# Side-chain replacements in a minibinder for pyridoxal phosphate homeostasis protein

The binder covers a surface of loops and helical segments, rich in lysine, arginine, glutamine and asparagine, on bacterial pyridoxal phosphate homeostasis protein. All structures and binding outcomes here are computed, not measured.

Target sequence: MTHDTDTEALAALDRRYARVLAAIDAACARAGRSPDEVTLVAASKTVAPEVLGHLVARGHRVFGENRVQEAAAKWPRVRPALPRELRLIGPLQTNKVRDAVRSFDVIESVDREKLVAALGREQDAQGRAVRMLVQVNIGGEQQKSGCPVERADALIERARGHYGLAVDGIMGIPPHGTDPRPHFRSLAAIARRNGLGVVSMGMSGDFDVAIAEGATHVRVGSAVFGPRVPPSDRPAATGAHR

Starting 73-residue binder: RVITLDEIDDFANEFEKKYIDENGYSLEDLAKEYGIDESDSIYDDVDNGNTMNFLRSFADKLGIDELYELVYN

Computed backbone of the complex, before any changes:
């Protein structure tokens, strides 16, 4: 009974995954692009290790996590233990940089010089190179993550030049409820004028538009993993960080 | 006034040190103390355990002076 439920849930996961891949392929075809130009980042926040292992066993290799501590706790438990790329797509506090450099291959959420400096110091200390994207607050929304648009070029140059760090590209999240196309176009333009090849933009509802505007990485969560199960039985937060 | 990205990082680091590391207090405990329930849009940041986003939203709702008092006093 439990085994049958797990089997149906995994079959549903496979159907959703195949559907997302087909939608990406179709969007690439419409844009005159090869599917090889676009990477699906499976956004796996709150997803159990067993579910992640199923996708890894099926050949998927690129995952996005929102929280450093969740990723550090869960990814060592994922089986099979095949090589995969972990990308931090959520905000990064400087006090978590050590664990982030240990756990991630790419930090997509770099949005301030203080964080650039902390990442540089920590990768030197660990002897481990971490690639990064500069996150831009492309909608100009107050109280949102992301470097202000007018400061993005300077932060990129500062990270690459002064700090000598590996900046692969840029990331952005347009405002909810607006046409994302102008924002995707602006993100691509920032990447292009800075000579950057990676443009991480587009999520479950708009990755087809993002692909048309030049996205190289699309971040898809619930369209792959289904609706999240509420944490109704999750222990209280006491001791979460003791 | 607008909290800078560096400032919210500092607030989050000090908040976690003061409340979580030393006392086991949580974002859920803070939300309860200030009357923030599941119907408030801020509560998504409590569920996600994202301190910077929660404190940003806290300051938008209750004011930066209240955030300063929370973290430093």
């Amino acid at each position: 009974m439990t085994h049958d439920t797990d089997t149906e849930a995994l079959a549903a996961l496979d159907r959703r995954y195949a559907r997302v891949l087909a939608a990406i392929d179709a969007a690439c075809a419409r844009a005159g692009r090869s599917p090889d130009e676009v990477t699906l980042v499976a956004a796996s926040k709150t997803v159990a290790p067993e579910v992640l292992g199923h996708l890894v066993a099926r050949g998927h290799r690129v995952f996005g996590e929102n929280r450093v501590q969740e990723a550090a706790a869960k990814w060592p438990r994922v089986r099979p233990a095949l090589p995969r790329e972990l990308r931090l797509i959520g905000p990064l506090q400087t006090n978590k940089v050590r664990d982030a450099v240990r756990s991630f291959d790419v930090i997509e959420s770099v949005d301030r010089e203080k964080l650039v400096a902390a990442l540089g110091r920590e990768q030197d200390a660990q002897g481990r190179a971490v690639r990064m994207l500069v996150q831009v607050n492309i909608g100009g929304e107050q109280q949102k993550s992301g470097c202000p648009v007018e400061r993005a070029d300077a932060l990129i140059e500062r990270a690459r030049g002064h700090y000598g760090l590996a900046v692969d590209g840029i990331m952005g999240i347009p405002p909810h409820g607006t046409d994302p196309r102008p924002h995707f176009r602006s993100l691509a333009a920032i990447a292009r004028r800075n000579g950057l090849g990676v443009v991480s933009m587009g999520m479950s509802g708009d990755f087809d538009v993002a692909i048309a505007e030049g996205a190289t990485h699309v971040r898809v969560g619930s369209a792959v993993f289904g609706p999240r199960v509420p944490p109704s039985d999750r222990p209280a937060a006491t001791g979460a960080h003791r | 006034r607008v909290i800078t990205l560096d400032e919210i990082d500092d607030f989050a680091n000090e908040f976690e040190k003061k409340y979580i590391d030393e006392n086991g207090y949580s974002l859920e405990d803070l939300a309860k103390e200030y009357g923030i329930d599941e119907s408030d849009s801020i509560y998504d940041d409590v569920d996600n355990g994202n301190t910077m986003n929660f404190l940003r939203s806290f300051a938008d709702k209750l004011g930066i002076d209240e955030l300063y008092e929370l973290v430093y006093n």

Each design makes two replacements in the best design so far, initially the starting binder, and is compared with it. Replacements carry forward only when predicted binding improves.

## Ala12 to His and Asn13 to Asp

Would this design be preferred for engaging the target?

Prediction: No, the starting binder is strongly preferred. In the binder's first helix, Ala12 rests against target Gln93, and Asn13 hydrogen-bonds to target Gln93, Thr94 and Asn95. The new design finds no reliable placement, perhaps because added bulk or charge disturbs this polar patch.

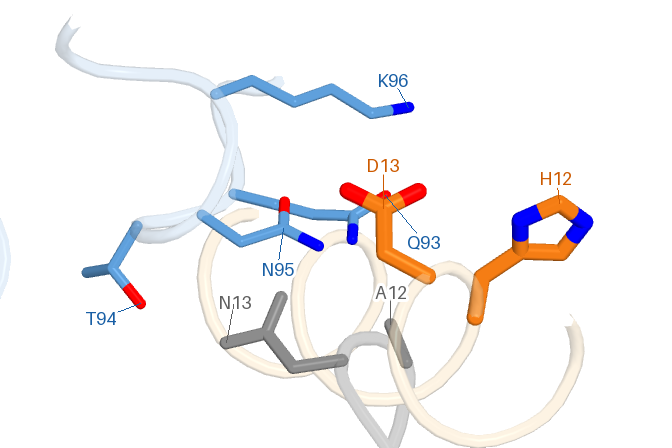
Ala12 to His and Asn13 to Asp on the earlier pose, with old side chains gray, new ones orange and target Gln93 through Lys96 blue. Throughout, dashed lines are the polar contacts of just the one model drawn; the text counts only contacts that most of the models share.

## Asp6 to Glu and Glu16 to Leu

Is this pair a good or bad idea for binding?

Prediction: Bad; modelled binding drops sharply. Originally, Asp6 touches target Lys114, while Glu16 hydrogen-bonds to target Gln93 and forms a salt bridge with target Lys96. Leucine's side chain can make neither bond, which may explain why no dependable pose emerges.

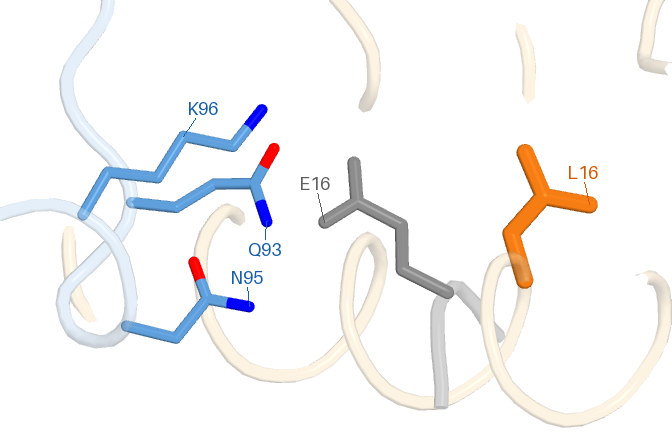
Glu16 to Leu on the earlier pose, near target Gln93, Asn95 and Lys96.

## Asp9 to Phe and Thr51 to Val

Up, down or flat: where does binding go?

Prediction: Far down, with no convincing pose. Binder Asp9 hydrogen-bonds to the side chain and backbone of target Thr94 and pairs with target Arg112, whereas binder Thr51 only grazes target Gln93. Losing the carboxylate seems the likelier cause, though neither replacement is isolated.

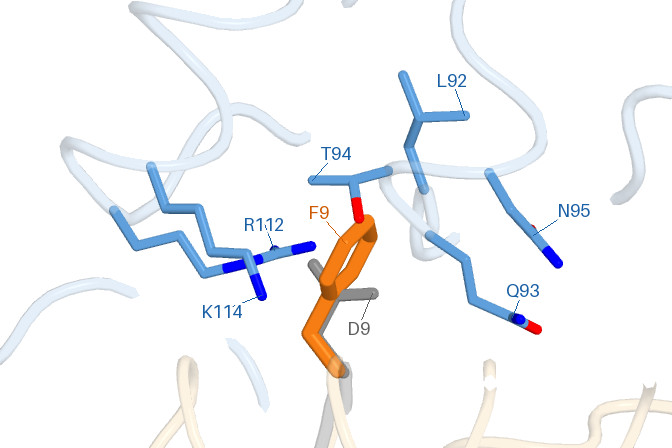
Asp9 to Phe on the earlier pose, near target Thr94 and Arg112.

## Arg1 to Phe and Glu16 to Ile

Should this count as a gain-of-binding design?

Prediction: No, it is expected to lose binding heavily and cannot be placed reliably. Binder Arg1 only brushes target Gln143. Isoleucine at position 16, like leucine, cannot bond with target Gln93 or Lys96, suggesting that this position needs polarity.

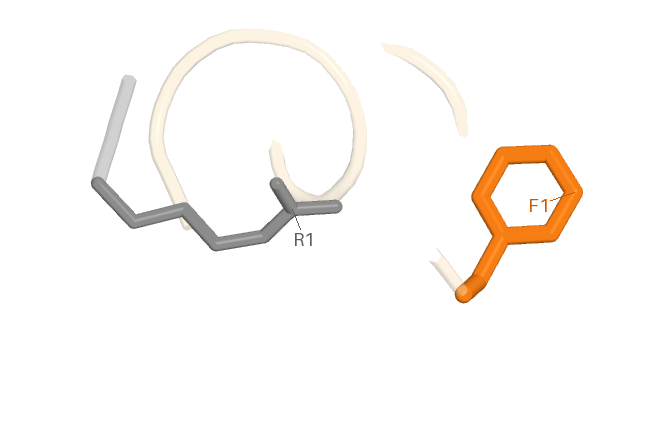
Arg1 to Phe on the earlier pose, with no target residue close enough to draw.

## Ala12 to Leu and Asp21 to Ala

Would this be a stronger or weaker candidate?

Prediction: Weaker, it seems. Binder Leu12 still meets target Gln93, and loop position 21 has no lasting contact before or after. The binder sits differently, possibly to accommodate leucine, but the contacts leave the loss unexplained.

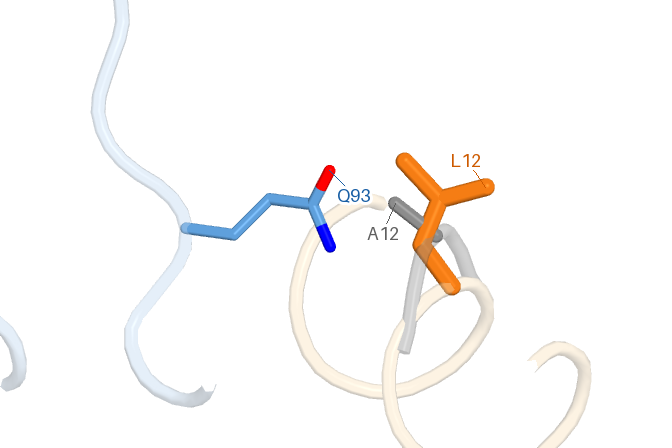
Ala12 to Leu beside target Gln93.

## Ser26 to Thr and Asn48 to Asp

Suppose someone swaps these in. Is that an upgrade?

Prediction: Yes, an upgrade, and both carry forward. Loop position 48 trades a backbone hydrogen bond to target Arg67 for packing against target Lys45 and Asn66, with a hydrogen bond to the latter. Binder Asn50 gains bonds to the target backbone at Asn66 and Pro91. A better-seated loop may be responsible, since position 26 makes no lasting contact.

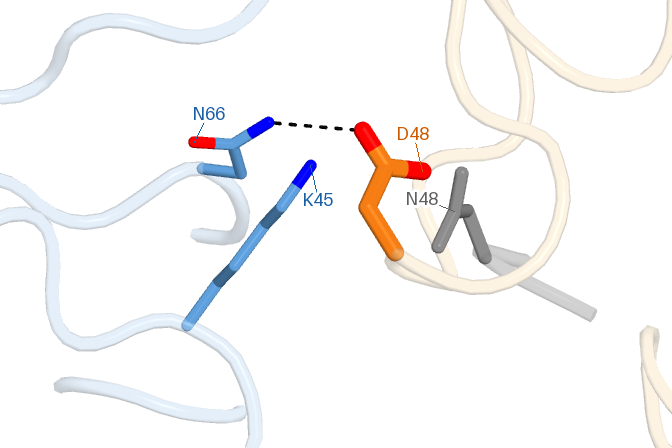
Asn48 to Asp beside target Lys45 and Asn66.

## Ile3 to Val and Leu5 to Tyr

Would this design be preferred over the best design so far?

Prediction: No, its computed binding is much weaker. Binder Leu5 lies against target Asp111 and Arg112; tyrosine keeps Arg112 but reaches target Gly146 through Pro148. Position 3 loses its faint touch on target Gln143. The binder shifts and its Asn50 releases target Asn66, so new contacts may come at the expense of overall fit.

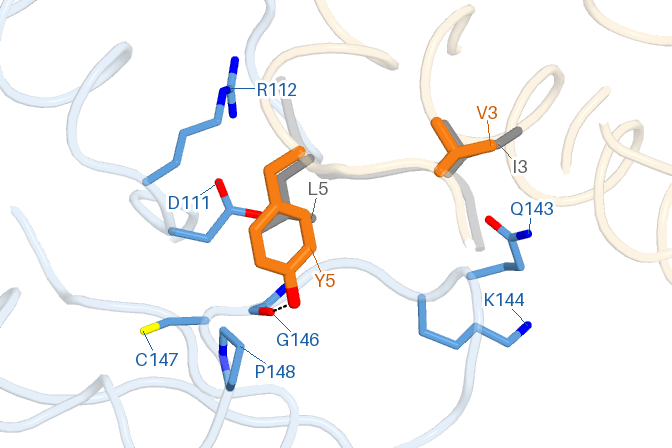
Ile3 to Val and Leu5 to Tyr near target Arg112, Gln143 and Gly146.

## Asp48 to Leu and Arg56 to Asn

Good idea or bad idea for binding?

Prediction: Good; computed affinity rises, and both are kept. Leu48 gives up target Lys45 and Asn66. In the binder's fourth helix, Arg56 contacts target Gln143 through Ser145, whereas the shorter Asn56 hydrogen-bonds to Gln143. The binder shifts, its Ile3 backbone also bonds to that glutamine, and its Glu28 pairs with target Arg67 and Arg228. These gains plausibly outweigh the lost loop contacts.

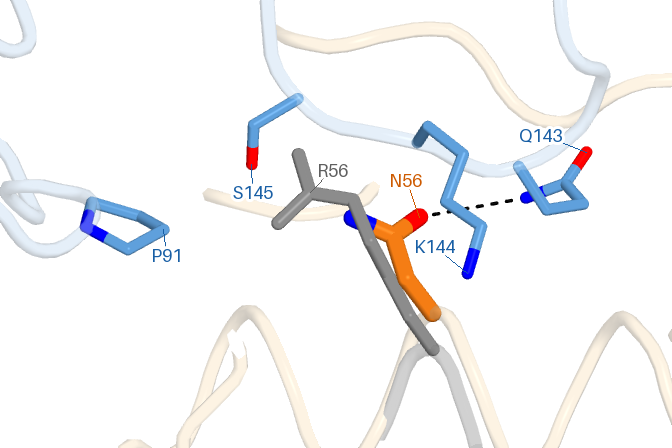
Arg56 to Asn near target Gln143, Lys144 and Ser145.

## Asn23 to Leu and Asn50 to Asp

Does binding go up, go down or stay flat?

Prediction: Down. Binder Asp50 still touches target Pro91 but loses the bonds to the target backbone, probably because aspartate lacks asparagine's hydrogen-bond donor. The pose moves, binder Glu28 loses its salt bridges, and position 23 loses only glancing contacts.

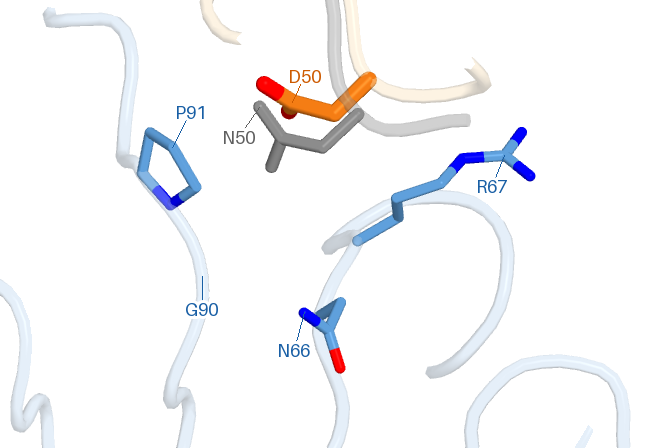
Asn50 to Asp near target Asn66 and Pro91.

## Ile8 to Phe and Gly24 to Ala

Does this pair qualify as a gain in binding?

Prediction: No, modelled binding falls. Position 8 skims target Gln143 either way, and loop position 24 loses a marginal contact with target Arg234. The cost may be indirect: the binder shifts, losing contacts with target Gln142, Gln143 and Arg67 elsewhere.

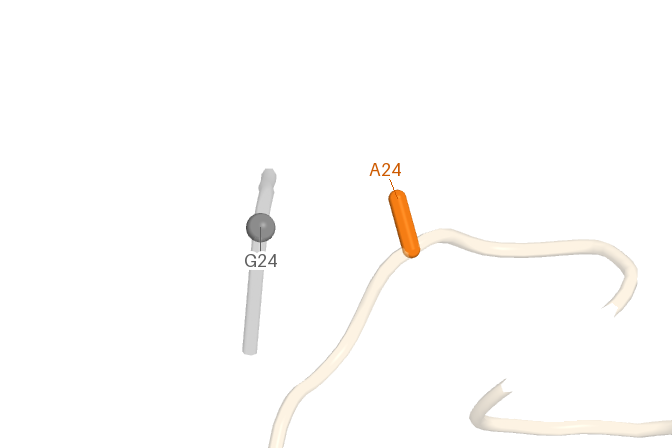
Gly24 to Ala, with the old binder on the new pose and no target residue within drawing range.

## Ala12 to His and Asp40 to Gln

Is this a stronger or weaker candidate?

Prediction: Much weaker, it seems, with no trustworthy pose. Binder Asp40 has no stable target partner, so suspicion falls on histidine crowding target Gln93, where alanine fits.

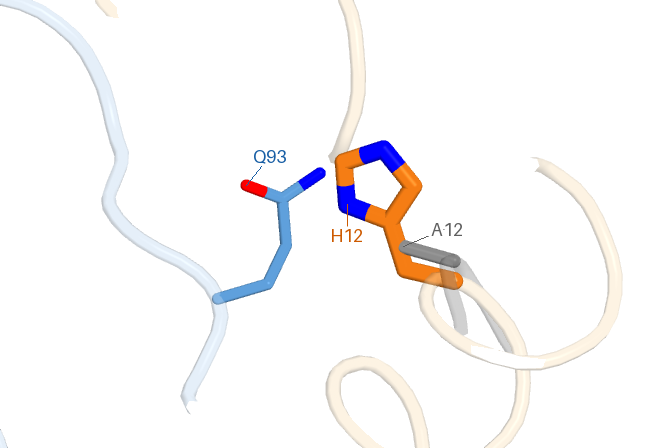
Ala12 to His beside target Gln93.

## Ala12 to Leu and Tyr43 to Gln

Would swapping these in upgrade binding?

Prediction: No, a large downgrade, leaving the binder's placement uncertain. The design again enlarges the residue facing target Gln93, and removes a third-helix ring lying against target His176 and Met203. Either could contribute.

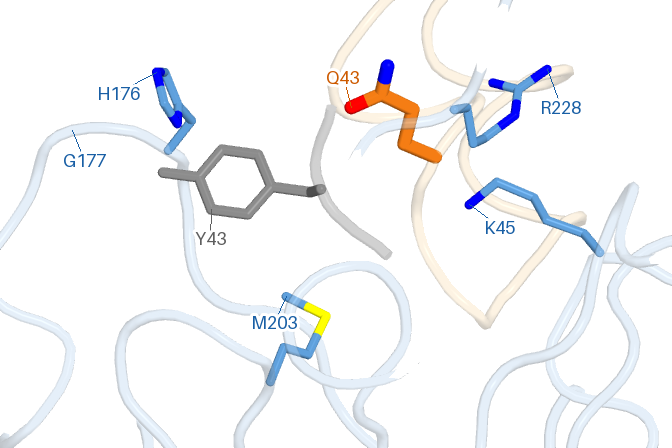
Tyr43 to Gln on the earlier pose, near target His176 and Met203.

## Asp9 to Tyr and Asn23 to Leu

Would this design be favored for engaging the target?

Prediction: No, the best design so far is strongly favored, and no clear pose emerges. Binder Asn23 is peripheral. Like phenylalanine, tyrosine at position 9 removes the compact acid linking target Thr94 and Arg112, probably the greater loss.

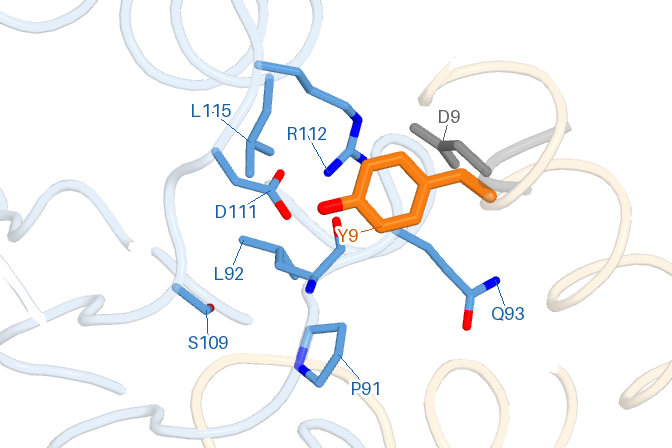
Asp9 to Tyr on the earlier pose, near target Gln93 and Arg112.

## Tyr25 to Gly and Tyr43 to Leu

Is removing both rings a good or bad idea?

Prediction: Neither, really; modelled binding holds about steady, and neither replacement is kept. The pose shifts, position 25 releases target Ala236, and position 43 releases target His176 and Met203. Neither tyrosine appears essential here.

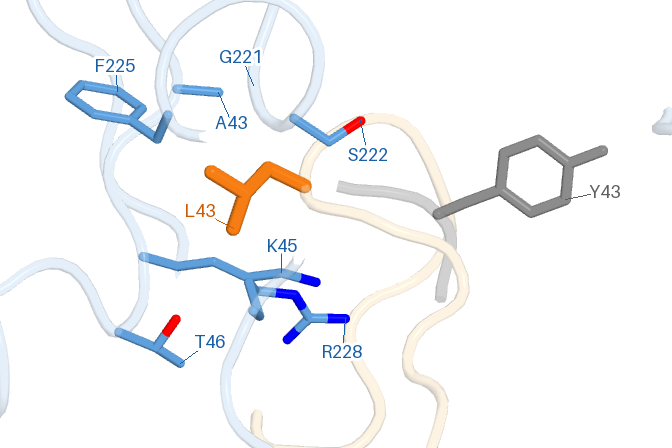
Tyr43 to Leu near target Lys45 and Arg228, with the old binder on the new pose.

## Glu16 to Asp and Asp47 to Arg

Up, down or flat for binding?

Prediction: Down. Asp16 keeps the bonds to target Gln93 and Lys96. Binder Asp47 pairs with target Arg67 and touches target Lys45 and Asn66, but arginine holds none of them, suggesting charge repulsion. The binder moves, and its Glu28 loses both salt bridges.

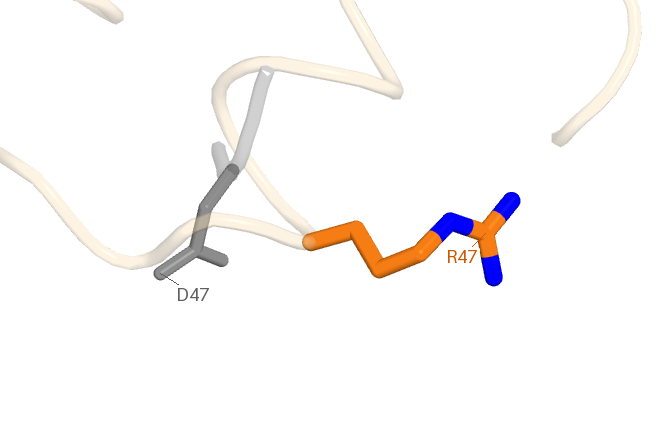
Asp47 to Arg, with the old binder on the new pose and no target residue near enough to show.

## Glu16 to Asp and Asp45 to Tyr

Should this be considered a gain-of-binding design?

Prediction: Yes, it gains modelled binding, and both carry forward. In the third helix, position 45 gives up bonds to target Asn66 and Arg219 and lays a ring against target Ile173, His176 and Met203, a patch that plausibly suits aromatic packing. Binder Asp16 now hydrogen-bonds to target Gln93 and Asn95, without the Lys96 salt bridge, and binder Asp9 gains one with target Lys114. Neither replacement earns sole credit.

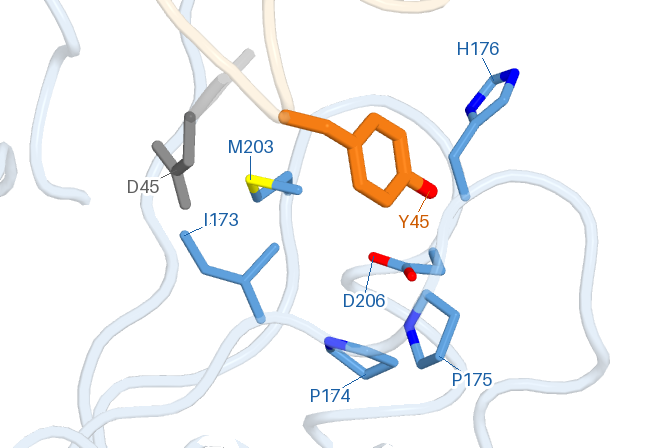
Asp45 to Tyr near target Ile173, His176 and Met203, with the old binder on the new pose.

## Asp9 to Gln and Asp44 to His

Would these make a stronger or weaker candidate?

Prediction: Far weaker, it seems, with no dependable placement. Binder Asp9 pairs with target Arg112 and Lys114, and binder Asp44 hydrogen-bonds to target Ser222. Glutamine is polar but neutral, so position 9 may need the charge itself, although histidine could also hurt.

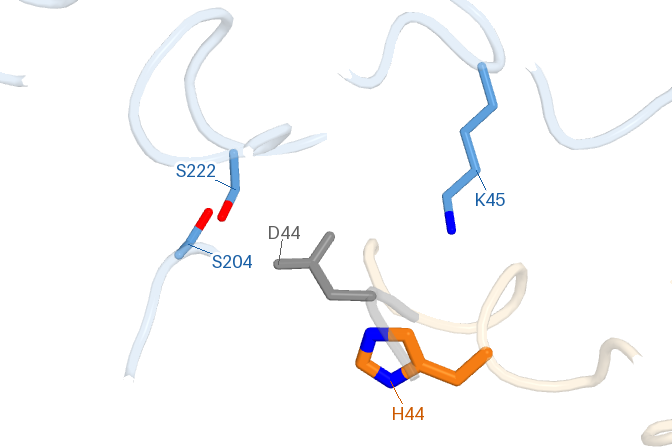
Asp44 to His on the earlier pose, near target Lys45, Ser204 and Ser222.

## Glu22 to Met and Ser41 to Asp

Suppose these go in. Is that an upgrade?

Prediction: No, more of a wash, and neither is kept. Loop position 22 has no lasting contact either way. Binder Asp41 gains a backbone hydrogen bond to target His176, perhaps offset by binder Ile3 and Ala59 losing their packing against target Gln143.

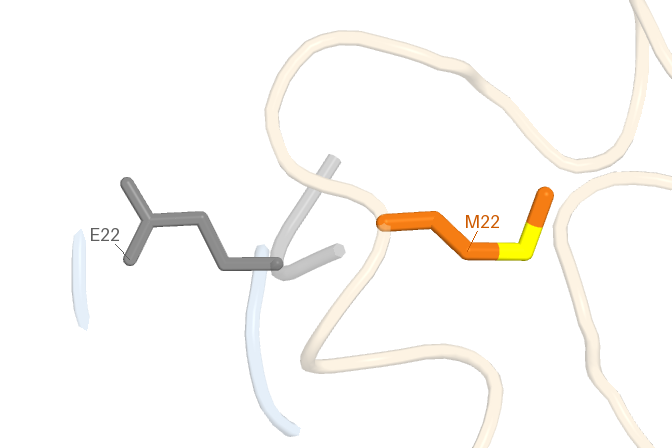
Glu22 to Met, with the old binder on the new pose and no target residue close enough to draw.

## What this target wants from a binder

The best design overall is predicted to bind far better than the start. It carries Glu16 to Asp, Ser26 to Thr, Asp45 to Tyr, Asn48 to Leu (by way of Asp) and Arg56 to Asn.

Final sequence: RVITLDEIDDFANEFDKKYIDENGYTLEDLAKEYGIDESDSIYDYVDLGNTMNFLNSFADKLGIDELYELVYN

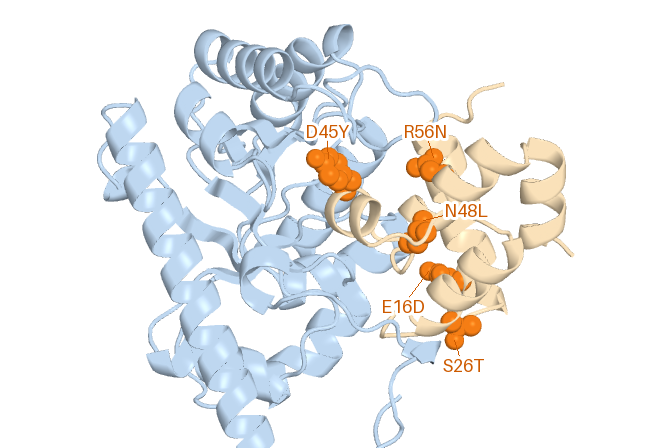
The final complex, with the target pale blue, the binder pale orange and side chains that differ from the start as orange spheres.

Because replacements come in pairs, preferences at single positions remain inferences. Along the binder's first helix, the predictions favor aspartate at 9, small alanine at 12, asparagine at 13 and an acid at 16, together facing target Gln93 through Asn95, Arg112 and Lys114.

Elsewhere they favor acids at binder positions 28 and 47 for target Arg67, a hydrogen-bond donor at 50 for the target backbone, an amide at 56 for target Gln143, and an aromatic ring at 45 for target Ile173, His176 and Met203.

They disfavor extra bulk at binder positions 5 and 12, loss of charge at 9, hydrophobic side chains at 16, positive charge at 47 and an acid at 50.